The target is a Roadblock/LAMTOR2 domain-containing protein from Myxococcota.

Target sequence: MAISKIERVLRHDGIVAVFDQTAEQAQRGDATWMGDERWRPVVLQAAKLRHIAQEPSVRVLVGEHAVLVSGDDRHVVGVVFIKGHPVVKSVVRMVRQLLRQPSNAPQPAPNPQPSQPDPTPSI

Starting minibinder sequence: NPDENKYVELDIYFSGGSELRFVAKGLTYTLTDRNGKKIIKDKALRKRIADVLKEIIEIIIKELGIAQ

Backbone model:
């Protein structure tokens, strides 16, 4: 049983939604989203805010919720969570961990070593 | 008219340490630092930021039903 890293983040108490988008996904109008989809447009606007401000991350607090968006031009992660929940420092760590690992690694070529030279073909 | 008096506040924290407070009430808004002072002098940048924050508030009210 494989639980995605995004799903593991969502399983934490106080986490409402998780957003993960690589540059490749963004080019084709795609993203990975889990949780309450009503928050997706808010997260997208917070990601725009991060870009406009030229900052590695932004946190937007509204009511009892917080939206944290972090990343760069290659990979953006967003998390919506309950403000004041004791997991706040853990949210920053969880986002950092998601950004360290590609969410859309090339799937058709799973191998134990990246980018190794092709062996000499028999033909 | 009752929606005209609704109050929505966004507190924004950037990783570089900057903090913004955006308060919208009816058709008006203010964008300040946490001390109530205006800190963004570039009018074009301030407008871009304010436009994004207004959109966030519209989504919060219309889609999520959250208001102060």
């Amino acid at each position: 049983m494989a639980i995605s890293k995004i799903e593991r983040v969502l399983r934490h108490d106080g986490i409402v939604a998780v957003f993960d988008q690589t540059a490749e996904q963004a080019q084709r109008g795609d993203a990975t989203w889990m949780g309450d989809e009503r928050w997706r447009p808010v997260v997208l606007q917070a990601a725009k805010l991060r870009h406009i401000a030229q900052e590695p991350s932004v946190r937007v607090l509204v009511g009892e919720h917080a939206v944290l968006v972090s990343g760069d031009d290659r990979h953006v992660v967003g998390v919506v969570f309950i403000k004041g929940h004791p997991v706040v420092k853990s949210v920053v760590r969880m986002v950092r961990q998601l950004l360290r690992q590609p969410s859309n690694a090339p799937q058709p070529a799973p191998n134990p070593q990246p980018s190794q030279p092709d062996p000499t073909p028999s033909i | 008219n009752p929606d005209e008096n609704k109050y929505v506040e966004l507190d924004i924290y950037f990783s570089g340490g900057s903090e913004l407070r955006f308060v919208a009430k009816g058709l008006t808004y203010t964008l300040t630092d946490r001390n109530g002072k205006k800190i963004i002098k570039d009018k074009a940048l301030r407008k871009r930021i304010a436009d994004v924050l207004k959109e966030i508030i519209e989504i919060i009210i219309k889609e999520l039903g959250i208001a102060q």

Every structure and every effect on binding described here is a computer prediction, not a measurement.

We begin with L to V at position 64, in the binder's helix, and predicted binding is weaker. Leucine rests against the target's R38 and W39. Valine reaches both too, but being shorter, it may cover them less well. Elsewhere, binder L45 picks up target I52, while binder I12 loses target V60. The starting sequence remains our working design.

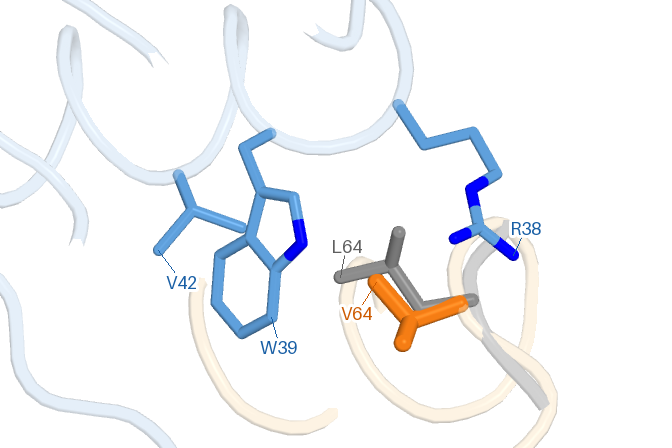
L to V at position 64 beside target R38, W39 and V42, with the old side chain gray, the new one orange and target residues blue. Throughout, dashed lines are the polar contacts of just the one model drawn; some don't hold up in repeat predictions, and the text doesn't count them.

Next comes D to S at position 11, in the binder's first strand, which leaves predicted binding about the same. This residue hydrogen bonds to target L61 backbone to backbone, so the bond needs no particular side chain. Serine preserves it and also leans on L61, without clear benefit. We keep aspartate.

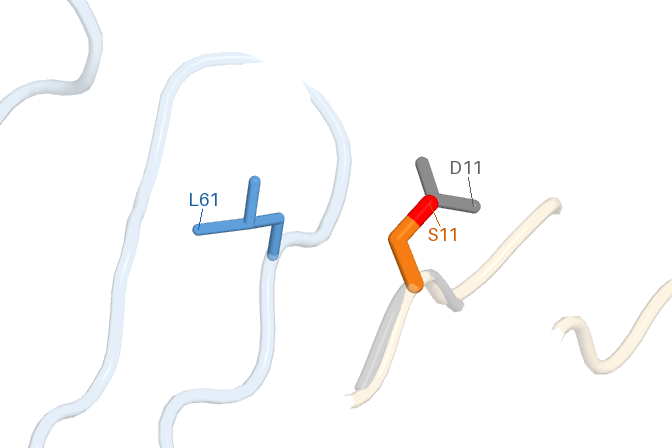
D to S at position 11, next to target L61.

Now take F to H at position 14 together with L to Y at position 45. This design is far inferior by the score. On the binder's strand, F14 nestles among target L49, A53, E55 and V58, whereas the more polar histidine retains only E55. On the helix, tyrosine meets target A53 where leucine grazed I52. Binder S15 also loses its hydrogen bond to target E55. Lost hydrophobic contact at position 14 is a plausible cause, though we cannot separate the substitutions.

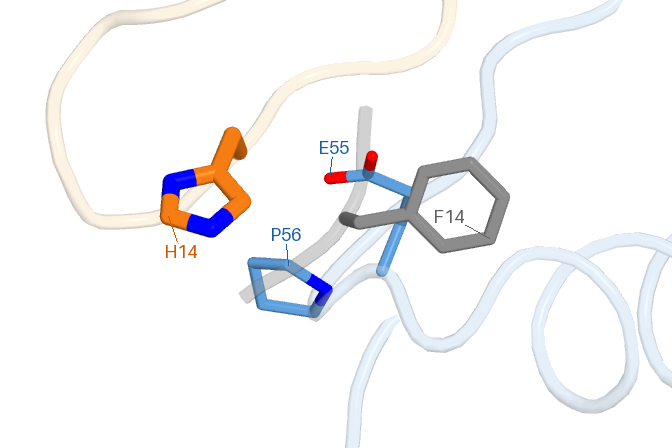
F to H at position 14 near target E55 and P56, with the old binder laid onto the new pose.

With I to D at position 12, predicted binding is much weaker. Isoleucine on the binder's strand lies against target V60, but aspartate finds no steady partner. The binder shifts, and the backbone hydrogen bonds from its D11 and Y13 to target L61 and R59 disappear. Burying a charge against valine is costly, which probably explains why the strands come apart.

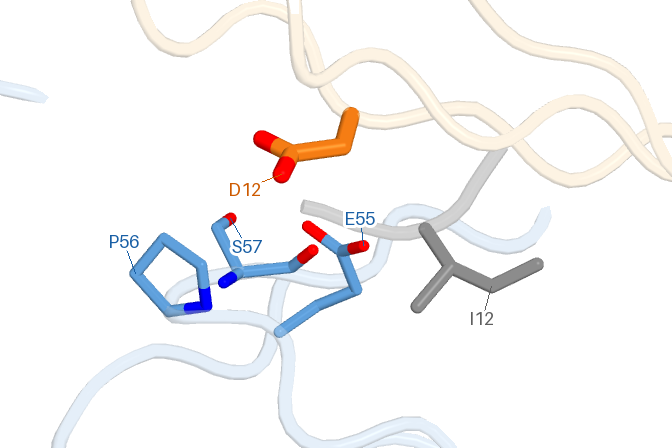
I to D at position 12, with target E55, P56 and S57 and the old binder overlaid on the new pose.

Combining E to R at position 9 with I to W at position 49 makes predicted binding far weaker. Either residue at strand position 9 only skims the target around L61 and V62. In the helix, isoleucine touches target L49, and tryptophan extends to I52 and A53 as well. More contact is evidently no guarantee: the large ring may crowd the interface, or the charge reversal may be costly.

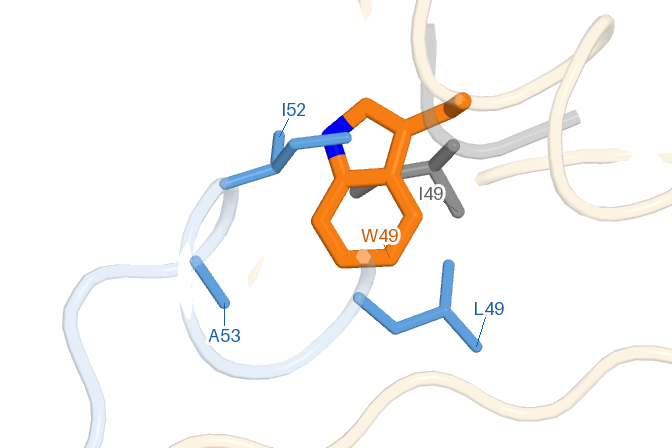
I to W at position 49, facing target L49, I52 and A53.

The next design carries K to S at position 47 and I to A at position 60, and it is superior by the score. Both sit in the binder's helix. Position 47 has no lasting target contact before or after. Isoleucine at 60 touches target W39, V42 and V62, while alanine just brushes V62. The contacts do not explain the gain, and neither substitution can take the credit alone. Both enter the working design.

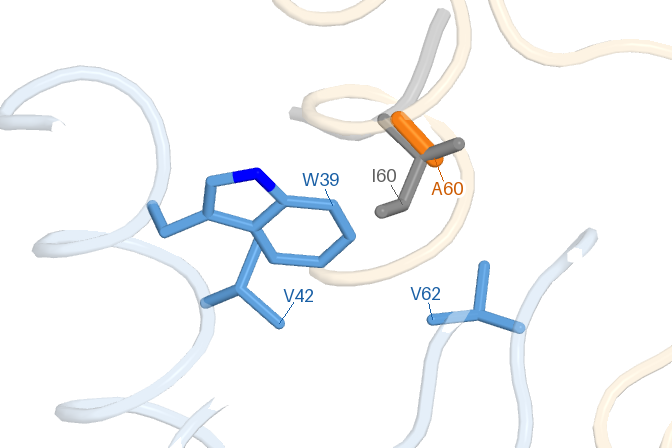
I to A at position 60, with target W39, V42 and V62.

Back on the strand, D to A at position 11 gives much weaker predicted binding. Like aspartate in the working design, alanine touches target L61 and makes the backbone hydrogen bond to it, so the contacts offer no explanation. Since serine was tolerated earlier, this position may prefer a polar side chain.

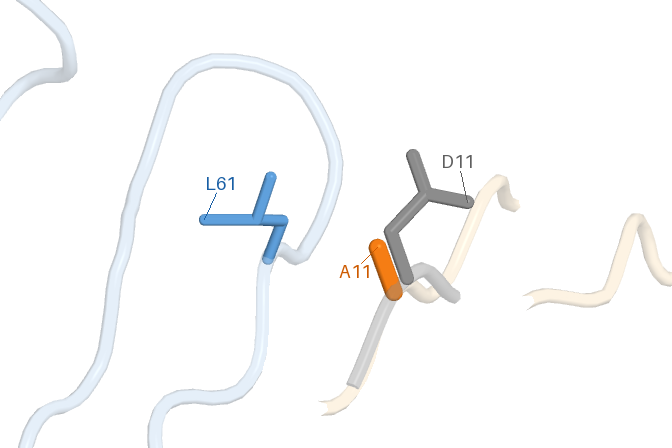
D to A at position 11, alongside target L61.

What about S to T at position 15 with L to F at position 53? By the score, the pair is far inferior. In the binder's loop, S15 hydrogen bonds to target E55 and to the backbone of S57. Threonine keeps a bond to that backbone and touches P56, but loses the E55 bond and the backbone-to-backbone pairing. In the helix, phenylalanine presses on target L49, which leucine only grazed, and binder F14 loses L49 as I12 gains it. Either disturbance could be responsible.

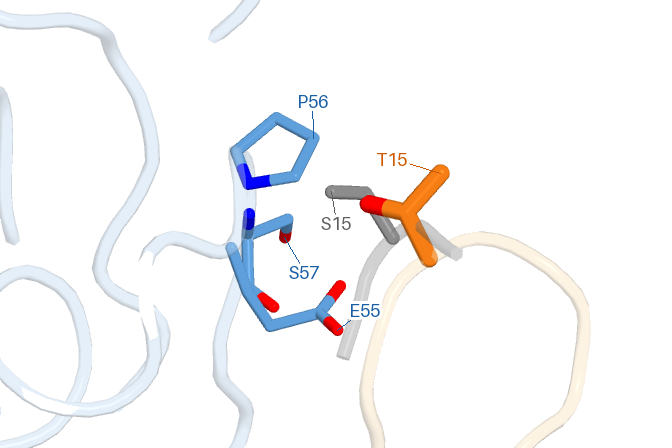
S to T at position 15 near target E55, P56 and S57, with the old binder superimposed on the new pose.

Predicted binding is also much weaker with V to M at position 52. From the binder's helix, valine sits against target Q45 and K48. Methionine contacts K48, L49 and I52, giving up Q45. A compact side chain may fit between these helices more readily than a long, flexible one.

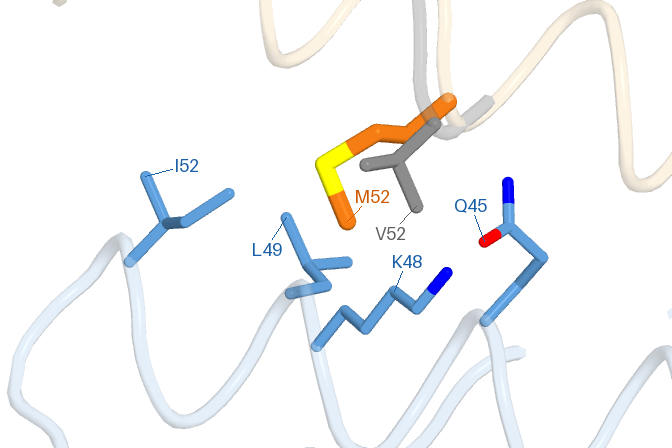
V to M at position 52, among target Q45, K48, L49 and I52.

We return to the loop with S to Q at position 15, which is inferior by the score. Glutamine keeps the backbone pairing with target S57, makes another hydrogen bond to that residue and touches P56. However, serine's bond to target E55 is gone. The longer side chain probably places its polar end less suitably.

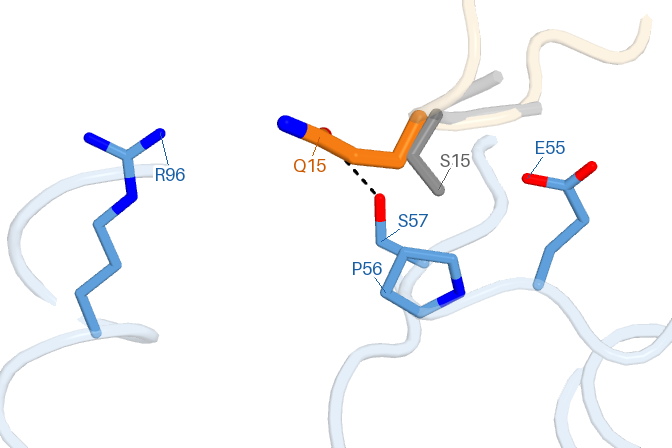
S to Q at position 15, with target E55, P56, S57 and R96.

Changing Y to A at position 13 and F to Y at position 14 leaves predicted binding far weaker. Binder Y13 lies across target R59 and L61 and bonds to the backbone of R59; alanine does neither. Tyrosine at 14 holds only target E55, perhaps because its hydroxyl suits the hydrophobic patch poorly. Binder S15 loses its E55 bond and its backbone pairing with S57 too, so together the substitutions seem to loosen this whole end of the strand.

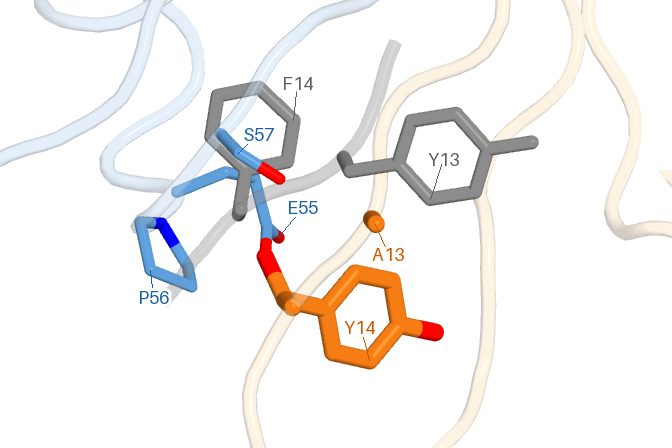
Y to A at position 13 and F to Y at position 14 near target E55, P56 and S57, with the old binder laid onto the new pose.

A design with I to V at position 12 and L to F at position 64 is inferior by the score. Valine still meets target V60, and phenylalanine still meets target R38 and W39. Nearby, though, binder I66 trades target W39 for G63. The larger ring may displace I66, or the smaller valine may fill its space less fully.

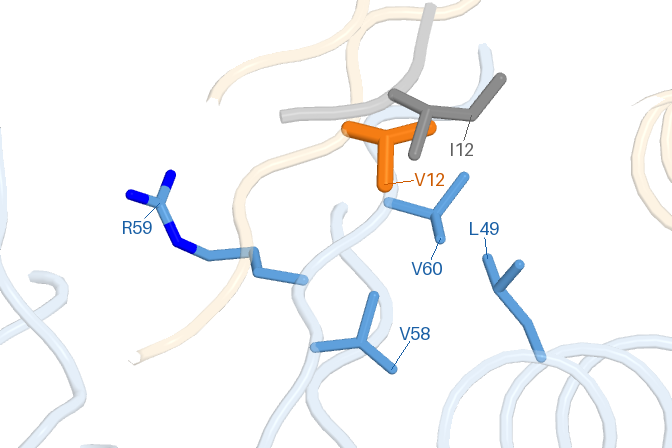
I to V at position 12, with target L49, V58, R59 and V60.

When we pair F to V at position 14 with S to N at position 15, predicted binding is much weaker. Valine retains target E55 and V58 but falls short of L49 and A53. Asparagine makes none of serine's hydrogen bonds, and the backbone of binder G16 lets go of target E55. Both the hydrophobic and the polar losses may contribute.

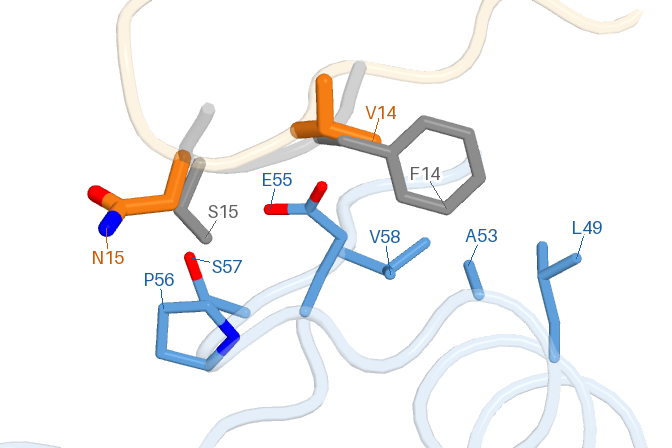
F to V at position 14 and S to N at position 15, amid target L49, A53, E55, P56, S57 and V58.

L to M at position 64 gives weaker predicted binding. Methionine lies against target R38 and W39 just as leucine does, so the contacts leave the difference unexplained. Leucine's branched, less flexible shape may simply match this surface better.

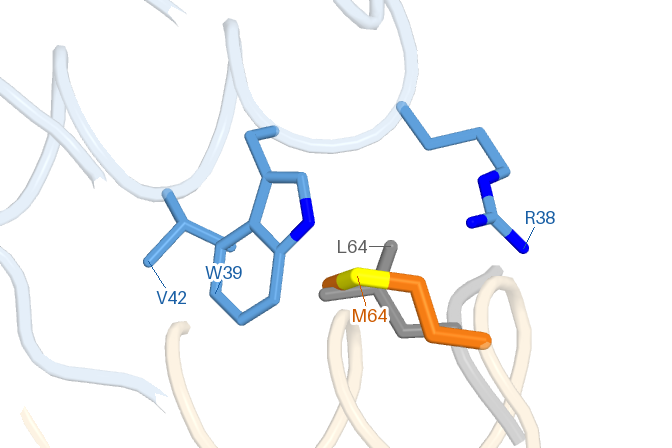
L to M at position 64, beside target R38, W39 and V42.

Consider L to I at position 53 with I to L at position 56: the result is far inferior by the score. Position 53 still only brushes target L49, while position 56 keeps target Q45 and adds V42. Binder I12 also gains target L49. Nothing here obviously accounts for the drop, but because the substitutions only move a branch point, the helix's fit may be sensitive to side-chain shape.

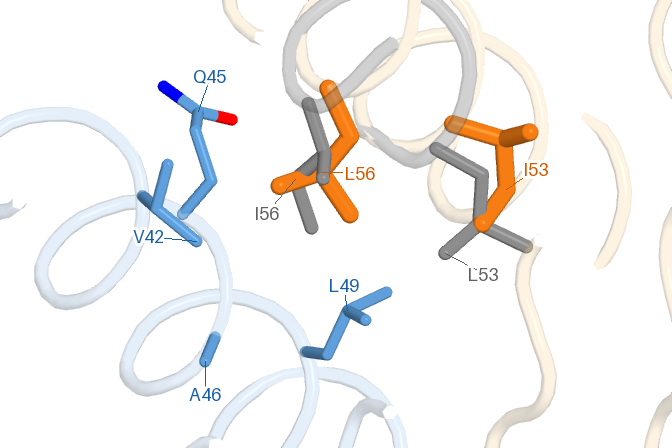
L to I at position 53 and I to L at position 56, facing target V42, Q45, A46 and L49.

With L to A at position 64, predicted binding becomes much weaker. Alanine loses target W39 and scarcely reaches R38, and a new contact between binder S15 and target P56 does not compensate. A methyl group appears too small for the surface that leucine covers, which fits the milder losses with valine and methionine.

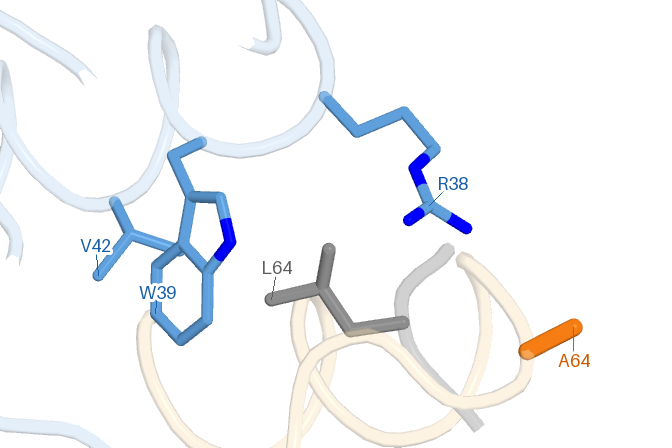
L to A at position 64, near target R38, W39 and V42.

With I to V at position 57, predicted binding becomes stronger. Neither side chain at this helix position makes steady contact with the target. Removing a methyl group might alter how the binder's own structure settles, but that is conjecture. Valine joins S47 and A60 in the working design.

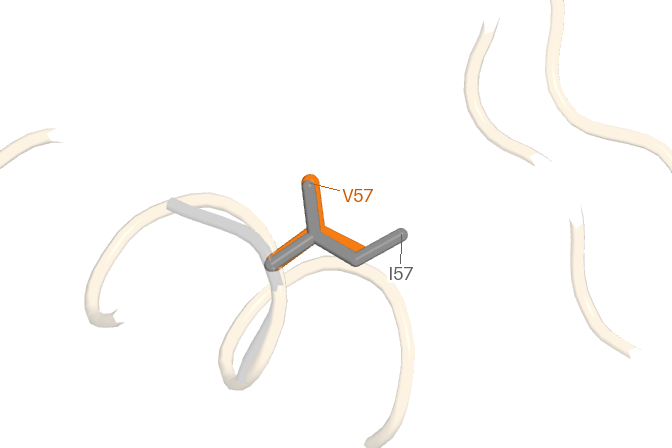
I to V at position 57, with no target residue close enough to be drawn.

The same substitution elsewhere in the helix, I to V at position 49, leaves predicted binding essentially unchanged. Valine maintains isoleucine's contact with target L49, although binder V52 loses its own contact there. A slightly smaller hydrophobic residue seems tolerable but brings no advantage, so isoleucine stays.

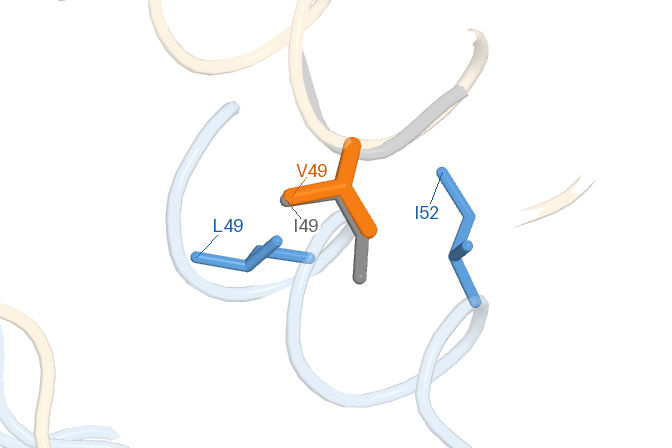
I to V at position 49, next to target L49 and I52.

The best design overall therefore carries K to S at position 47, I to V at position 57 and I to A at position 60. Its predicted binding is far stronger than that of the starting design, and its interface is modelled with confidence.

Its sequence is: NPDENKYVELDIYFSGGSELRFVAKGLTYTLTDRNGKKIIKDKALRSRIADVLKEIVEIAIKELGIAQ

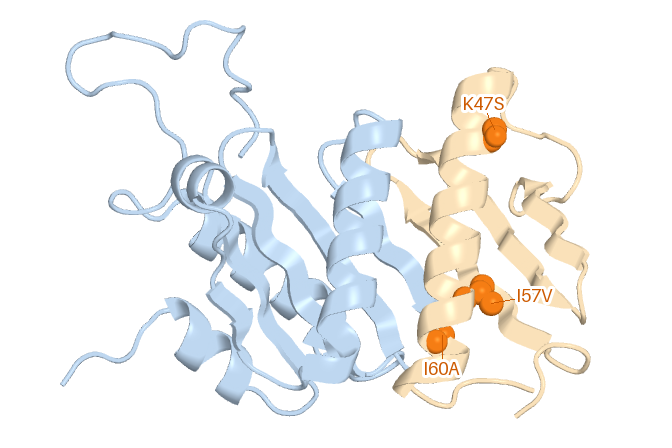
The whole final complex, with the target pale blue, the binder pale orange and the side chains that differ from the start as orange spheres.

So what does this target want from a binder? The predictions favor a strand that pairs, backbone to backbone, with target S57, R59 and L61. Along that stretch of the binder, they favor a polar residue at 11, hydrophobic isoleucine at 12 against target V60, and a small serine at 15 bonding to target E55 and S57. They also favor keeping tyrosine at 13 over target R59 and L61, and phenylalanine at 14 among target L49, A53 and V58, although that evidence comes from paired substitutions.

On the binder's helix, the predictions favor compact aliphatic residues at 49, 52 and 56, facing target Q45, K48 and L49, and leucine at 64 against target R38 and W39. Smaller residues are preferred at positions that end up with little or no target contact: valine at 57, and serine at 47 together with alanine at 60. The predictions argue against a charge at 12, alanine at 11 or 64, and long side chains at 15 or 52, and they give no reason to add bulk merely to touch more of the target.